# Designing a minibinder against a HEAT repeat protein

Our target is a HEAT repeat protein from Actinomycetes.

Here is the target sequence: MTEDPPLDQRRAEWAEDLTNSDVAVSTRALLALTYEDPDRRRVEQILLDCLRPAVDPQLRALAVTCMGHVGRLHGAVSPDIVTRLRGLLSDPALGGRAEDALDDIASFVGLKGDAEPG

And here is the starting binder: SEKREAIKEAIREKVRSLKEQGGTVEDIRNAFLAIQKMAEEAGLGKDKRLVGMFLRNVPGYFPRRMFLAMVKIVSEIRPDFTKKDLLHMVYF

The two are predicted to dock like this:
């Protein structure tokens, strides 16, 4: 199997790339850390931070999608993720993505409407 | 809509069945064909978001190997989508 850099090094590289003005770099980093960082709560906090209004709209949109990925990859999400997504359902730019993310969470967290935060 | 929610529920039920049975390539194909037929009957046959939901849900806990098999199956049934389109639906 391939040998990846140590996790701490990968985390440092992702954090640096997330601040890159080139959205292709920052979106790639966000997607990579969502799939590769095993610490669900750390990933969730990064995703929530990426929803700040000053963040590039494309990166904000991907952050919403990645919240659904967390549910699929880990089988769990924290309550603040579900709360944030529900609050976005009426957002004209993000509502469809929030719906898709909540659908993925419902599928993989194992309960319709009864997501187990954690 | 009511029809869209019914299709989403069908996706979830088929995903759970595939995960429980250790679904074969043929089982994945039949699941997608059934979902696509339901979508077409509901006037949602072109809906990319339902295809994306299927693509994200069916591999479950085997994302790399099962994902590639599923992308191949979906591209054969929906040749209007390139492999790049399908990857985009999953990740973005």
């Amino acid at each position: 199997m391939t040998e990846d850099p140590p996790l701490d090094q990968r985390r440092a590289e992702w954090a640096e790339d997330l601040t890159n003005s080139d959205v292709a770099v920052s979106t790639r980093a966000l997607l990579a850390l969502t799939y590769e960082d095993p610490d669900r709560r750390r990933v969730e906090q990064i995703l929530l931070d990426c929803l700040r209004p000053a963040v590039d709209p494309q990166l904000r949109a991907l952050a919403v999608t990645c919240m659904g990925h967390v549910g699929r990859l880990h089988g769990a999400v924290s309550p603040d993720i579900v709360t944030r997504l529900r609050g976005l359902l009426s957002d004209p730019a993000l509502g469809g993505r929030a719906e898709d993310a909540l659908d993925d969470i419902a599928s993989f967290v194992g309960l319709k409407g009864d997501a187990e935060p954690g | 809509s009511e029809k869209r929610e019914a299709i989403k529920e069908a996706i979830r039920e088929k995903v759970r069945s595939l995960k429980e049975q250790g679904g074969t390539v043929e089982d994945i194909r039949n699941a997608f064909l059934a979902i696509q037929k339901m979508a077409e009957e509901a006037g949602l046959g072109k809906d990319k978001r339902l295809v994306g939901m299927f693509l994200r849900n069916v591999p479950g806990y085997f994302p790399r190997r099962m994902f590639l098999a599923m992308v191949k199956i979906v591209s054969e049934i929906r040749p209007d989508f390139t492999k790049k389109d399908l990857l985009h639906m999953v990740y973005f």

Every structure we discuss is a computer model, and every effect on binding is predicted from those models rather than measured.

## 1. K8Y

We begin with K8Y, which, computed against the starting binder as our baseline, is strongly negative for binding. Lys8, on the binder's first helix, lies against the target's Asp103 and forms salt bridges with both it and Glu99. With tyrosine there, the binder cannot be placed reliably on the target. A neutral ring probably cannot stand in for a positive charge between two carboxylates, so we keep lysine.

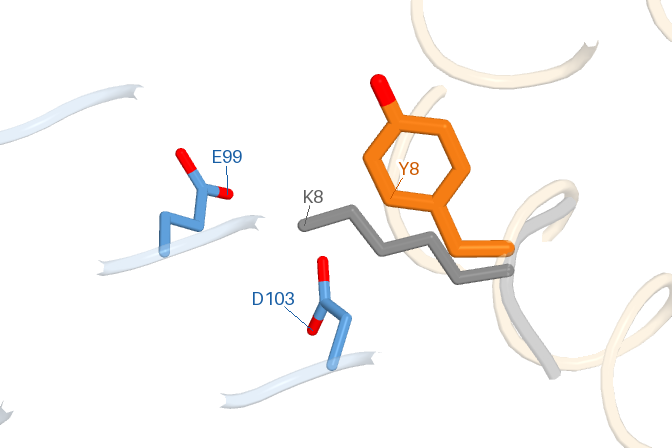
K8Y is laid onto the baseline pose, with the old side chain gray, the new one orange, and target residues Glu99 and Asp103 blue. Only one of the repeated predictions is pictured each time, with dashes for its possible hydrogen bonds; the description keeps to bonds found in a majority of the models.

## 2. R49Q

There is reason to expect that R49Q makes binding much weaker. From binder helix 3, Arg49 pairs with the target's Glu99 and Asp100, and rests on Gly96 while hydrogen bonding to its backbone. Glutamine can donate hydrogen bonds too, but it is shorter and uncharged, which may be why no convincing complex emerges. The baseline stays.

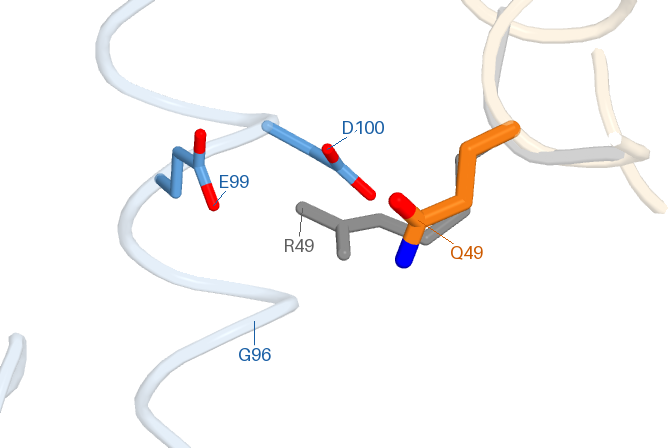
R49Q is overlaid on the baseline pose beside target residues Gly96, Glu99 and Asp100.

## 3. V90A+F92E

Owing to V90A+F92E, the modelled complex weakens sharply. Val90, in binder helix 5, only grazes the target's Tyr35 and His69. The binder's terminal Phe92 nestles against target Leu31 and Leu62, and its backbone hydrogen bonds to Arg97. The variant's position is uncertain. Putting a carboxylate beside two leucines looks costly, but we cannot separate that from the alanine's effect. We keep neither.

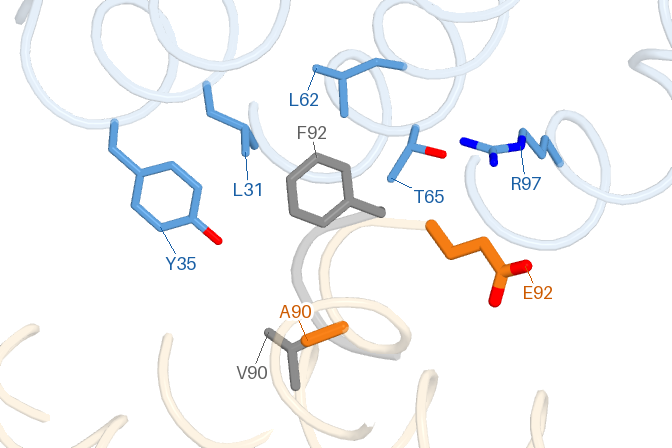
V90A+F92E appears with target residues Leu31, Tyr35, Leu62, Thr65 and Arg97.

## 4. R56E

Should R56E be made, recognition of the target is predicted to deteriorate badly. Arg56, on binder helix 3, sits against the target's Arg72, so you might think a negative charge would help. But it also forms a salt bridge with target Asp104, and the variant finds no dependable fit. Glutamate presumably turns that attraction into repulsion on an acidic stretch of the target. Arginine remains.

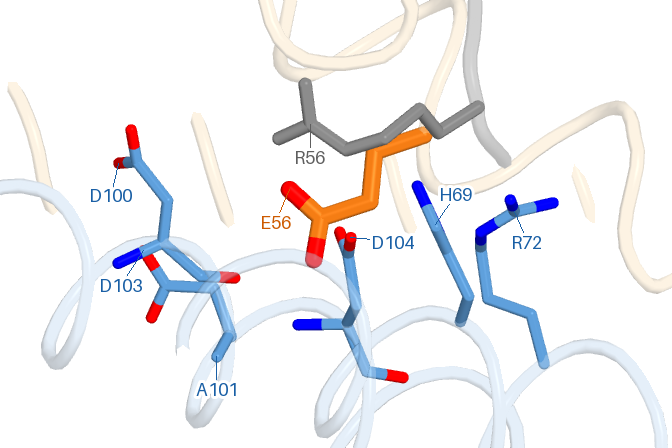
R56E is superimposed on the baseline pose, near target residues including Arg72, Asp100, Asp103 and Asp104.

## 5. K83E

According to the prediction, the K83E variant binds the target better than the baseline. Position 83 is in binder helix 5, and neither lysine nor glutamate makes a lasting contact with the target there, so the contacts do not explain the gain. We carry K83E into a new baseline.

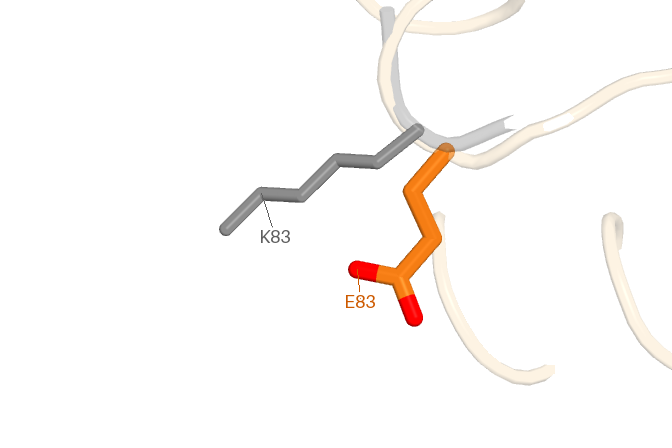
K83E is shown with no target residue near enough to draw.

## 6. M53L+Y91S

For M53L+Y91S, predicted affinity is severely compromised. Met53, in binder helix 3, leans on the target's Asp103. Tyr91, in helix 5, lies against target Leu31 and Tyr35 and makes a backbone hydrogen bond to His69. The variant has no trustworthy placement. Serine gives up a broad aromatic surface, and branched leucine may fit less easily than flexible methionine. Either could be responsible, and both are dropped.

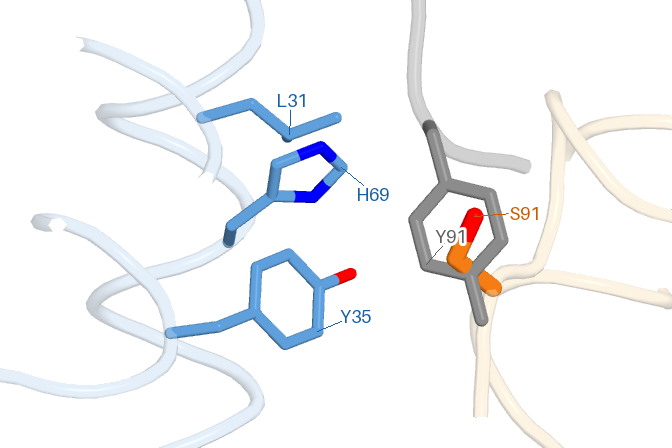
Y91S is laid onto the baseline pose with target residues Leu31, Tyr35 and His69.

## 7. R49F+F92W

Computed against the baseline, R49F+F92W is heavily negative for binding. Phenylalanine at binder position 49 cannot reproduce arginine's salt bridges to target Glu99 and Asp100. Tryptophan keeps the binder's end aromatic, but brings more bulk toward target Leu31 and Leu62. With two mutations and an unresolved binding arrangement, we cannot tell whether tryptophan alone would be tolerated. The baseline holds.

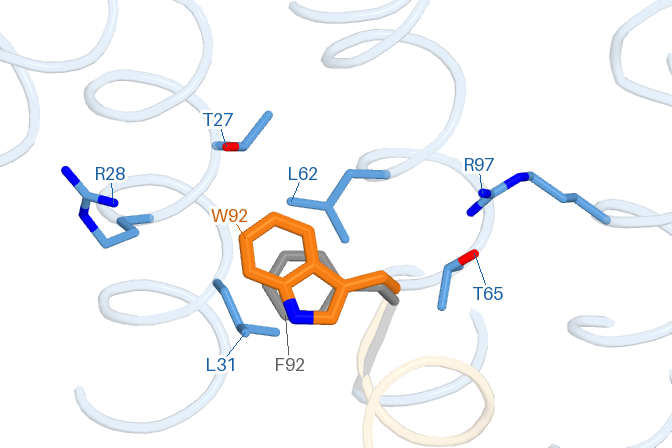
F92W is drawn among target residues including Leu31, Leu62, Thr65 and Arg97.

## 8. K8R

We have reason to expect that K8R makes binding far weaker. Notice that the positive charge survives, and yet the binder no longer settles convincingly on the target. Perhaps lysine's compact ammonium group fits between target Glu99 and Asp103 in a way that arginine's broad, flat guanidinium cannot. Charge alone seems insufficient, and Lys8 stays.

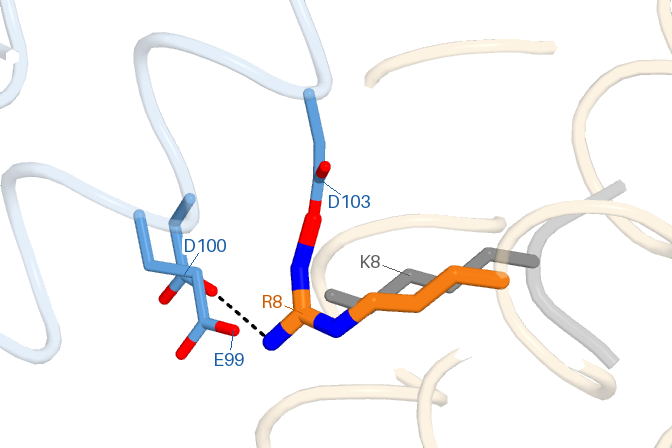
K8R is seen beside target residues Glu99, Asp100 and Asp103.

## 9. Y61R+S75A

Owing to Y61R+S75A, the complex is predicted to strengthen. Tyr61, on binder helix 3, rests against the target's Phe108. Arginine preserves that contact and adds a hydrogen bond to the backbone of target Ser107, a natural job for a long side chain with a polar tip. Position 75, in binder helix 4, has no persistent target contact before or after. The new bond is a plausible cause, though alanine might also steady its helix. Both mutations join the baseline.

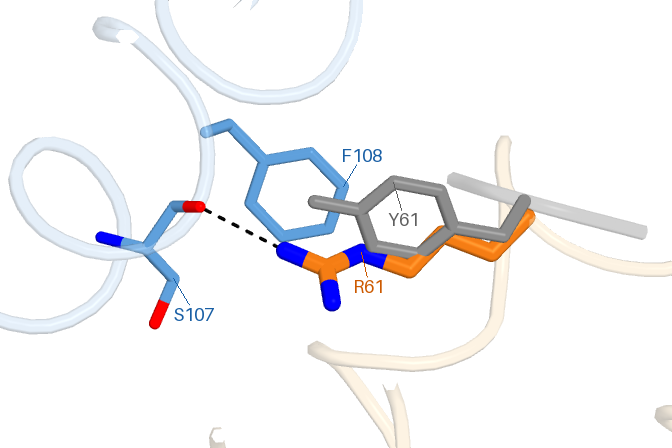
Y61R is shown with target residues Ser107 and Phe108.

## 10. E5A+K8L

Should we make E5A+K8L, recognition is expected to deteriorate greatly. Glu5, on binder helix 1, sits near the target's Glu99 and Asp103, so alanine removes a possible repulsion. Leucine, however, cannot form Lys8's salt bridges to those same acids, and the binder's placement becomes doubtful. Given the earlier mutations at position 8, losing lysine is the likelier culprit, although E5A is not tested alone. We discard the pair.

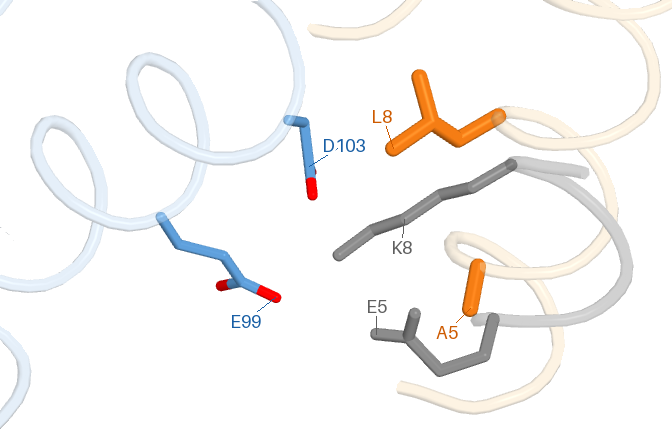
E5A+K8L appears next to target residues Glu99 and Asp103.

## 11. K8H

The prediction has the K8H variant binding much worse than the baseline. Histidine is shorter than lysine and mostly uncharged at neutral pH, so it probably cannot bridge the target's Glu99 and Asp103. We get no reliable picture of its contacts, and we retain lysine.

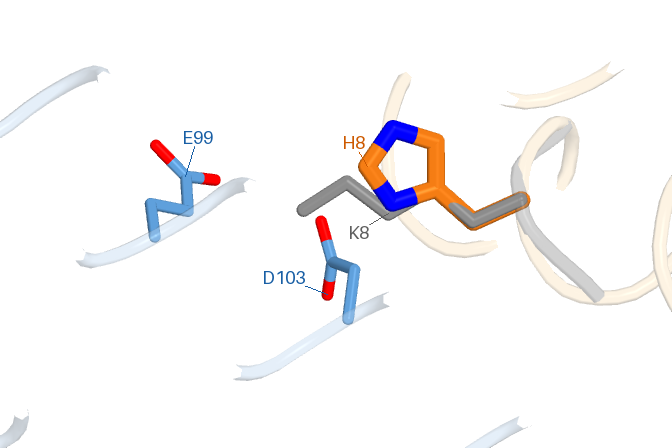
K8H is overlaid on the baseline pose with target residues Glu99 and Asp103.

## 12. N57W

With N57W, computed affinity is compromised, though less drastically than with K8H. Asn57, on binder helix 3, hydrogen bonds to the target's Ser107. Tryptophan instead bonds to Asp104 and spreads across Asp103, Ser107 and Phe108.

But look at the neighbours. The binder's Arg12 loses its contact with target Ser107 and its hydrogen bond to the Asp103 backbone, while binder Arg56 now lies close to the target's positive Arg72. The large ring apparently gains its contacts at others' expense. We keep asparagine.

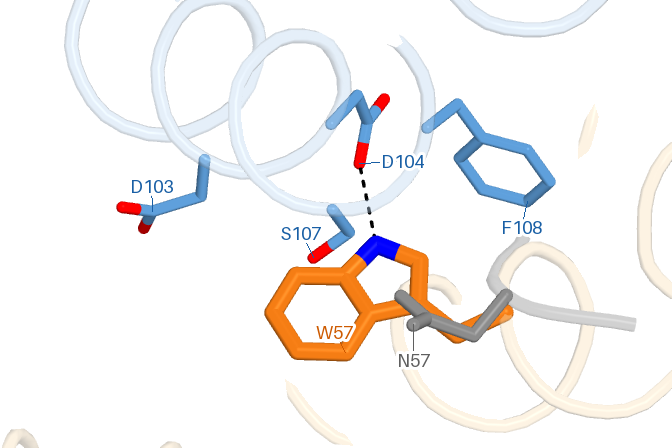
N57W is drawn with target residues Asp103, Asp104, Ser107 and Phe108.

## 13. R49P

When we compute R49P against the baseline, the outcome is strongly negative for binding. Proline offers neither arginine's charge for target Glu99 and Asp100 nor its hydrogen bond to Gly96, and it may distort binder helix 3 as well. No clear bound arrangement is found, so Arg49 stays.

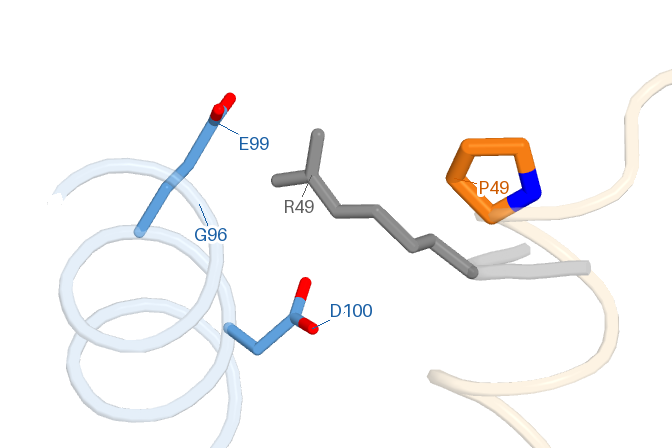
R49P is seen near target residues Gly96, Glu99 and Asp100.

## 14. P59F

There is reason to expect that P59F makes binding stronger. Pro59, in binder helix 3, only brushes the target's Arg72, whereas phenylalanine lies against it. Aromatic rings are good partners for arginine, and removing proline may also relax the helix.

Elsewhere, binder Arg56 gives up its contact with Arg72. The binder's Arg4 gains a salt bridge to target Glu99, and its Arg12 and Asn57 settle against target Ala106 and Phe108, respectively. The benefit may therefore be spread across the interface. P59F enters the baseline.

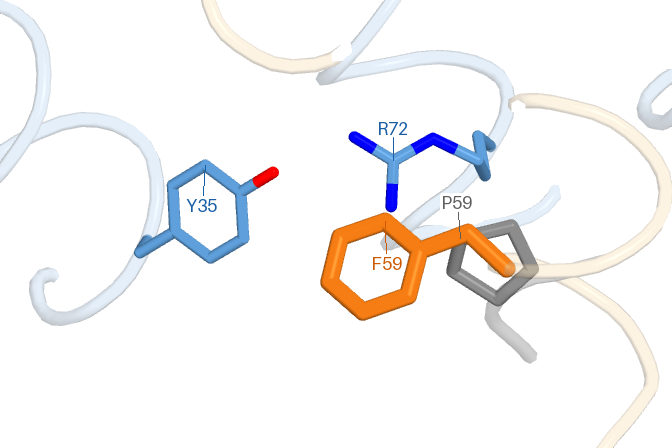
P59F is shown beside target residues Tyr35 and Arg72.

## 15. E5Y+R56N

As a result of E5Y+R56N, the modelled complex weakens greatly. Tyrosine at binder position 5 removes a negative charge near target Glu99 but finds no consistent partner. The binder's Asn56 still touches target Asp104, with a hydrogen bond replacing the salt bridge, and its neighbour Asn57 loses contact with target Phe108. Together with R56E, this suggests that arginine's charge matters, although tyrosine could share the blame. Neither mutation is kept.

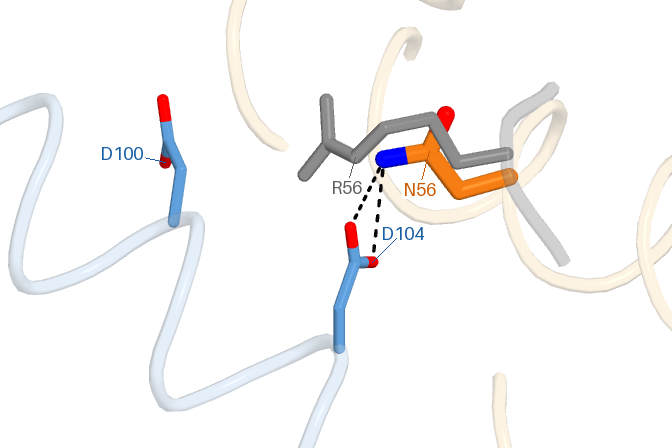
R56N appears with target residues Asp100 and Asp104.

## 16. K8Q

Should K8Q be made, predicted recognition will deteriorate sharply. Glutamine hydrogen bonds to the target's Asp103, but lysine's salt bridges to Glu99 and Asp103 are gone. Binder Arg4 also loses its bridge to Glu99, and binder Glu5 is no longer near that acid. A neutral hydrogen bond seems a poor substitute for lysine's ion pairs, so the baseline stands.

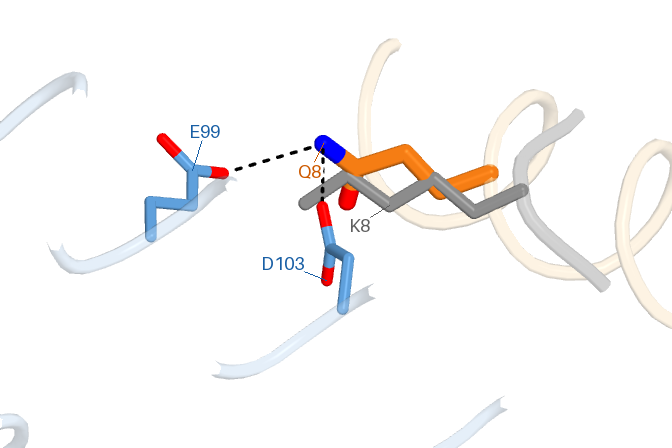
K8Q is drawn beside target residues Glu99 and Asp103.

## What this target wants

Our best design carries P59F+Y61R+S75A+K83E. It is predicted to bind far better than the starting binder, and its interface is modelled with confidence.

Here is its sequence: SEKREAIKEAIREKVRSLKEQGGTVEDIRNAFLAIQKMAEEAGLGKDKRLVGMFLRNVFGRFPRRMFLAMVKIVAEIRPDFTEKDLLHMVYF

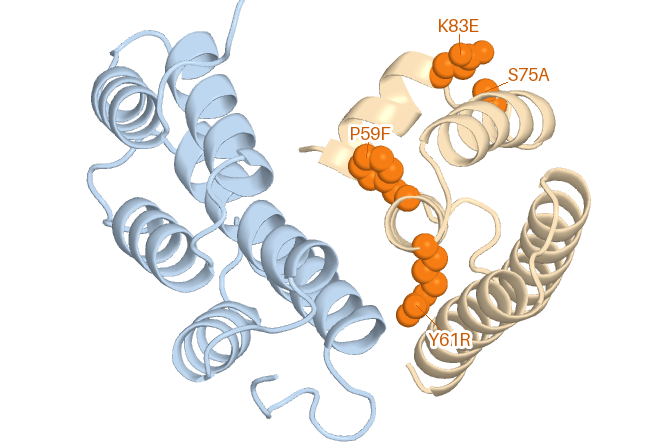
The whole final complex shows the target in pale blue, the binder in pale orange, and side chains changed from the start as orange spheres.

So what should you take away? The predictions favor positive side chains facing the target's acidic helix: binder Lys8 for Glu99 and Asp103, Arg49 for Glu99 and Asp100, and Arg56 for Asp104, with support from Arg4. At position 8 they favor lysine specifically, even over arginine.

Around the target's Ser107 and Phe108, the preferred design uses a small, polar Asn57 and the long side chains of Arg12 and Arg61. It also places aromatic rings on the target: binder Phe59 against Arg72, and binder Tyr91 and Phe92 on the patch formed by Leu31, Tyr35 and Leu62. Remember that the evidence for binder positions 61, 75, 91 and 92 comes only from paired mutations, and that Glu83 is favored without any steady contact.

Finally, the predictions argue against neutralizing or reversing the charges at binder positions 8, 49 and 56, against crowding position 57 with tryptophan and, more tentatively, against trading the terminal aromatic rings for small or acidic side chains.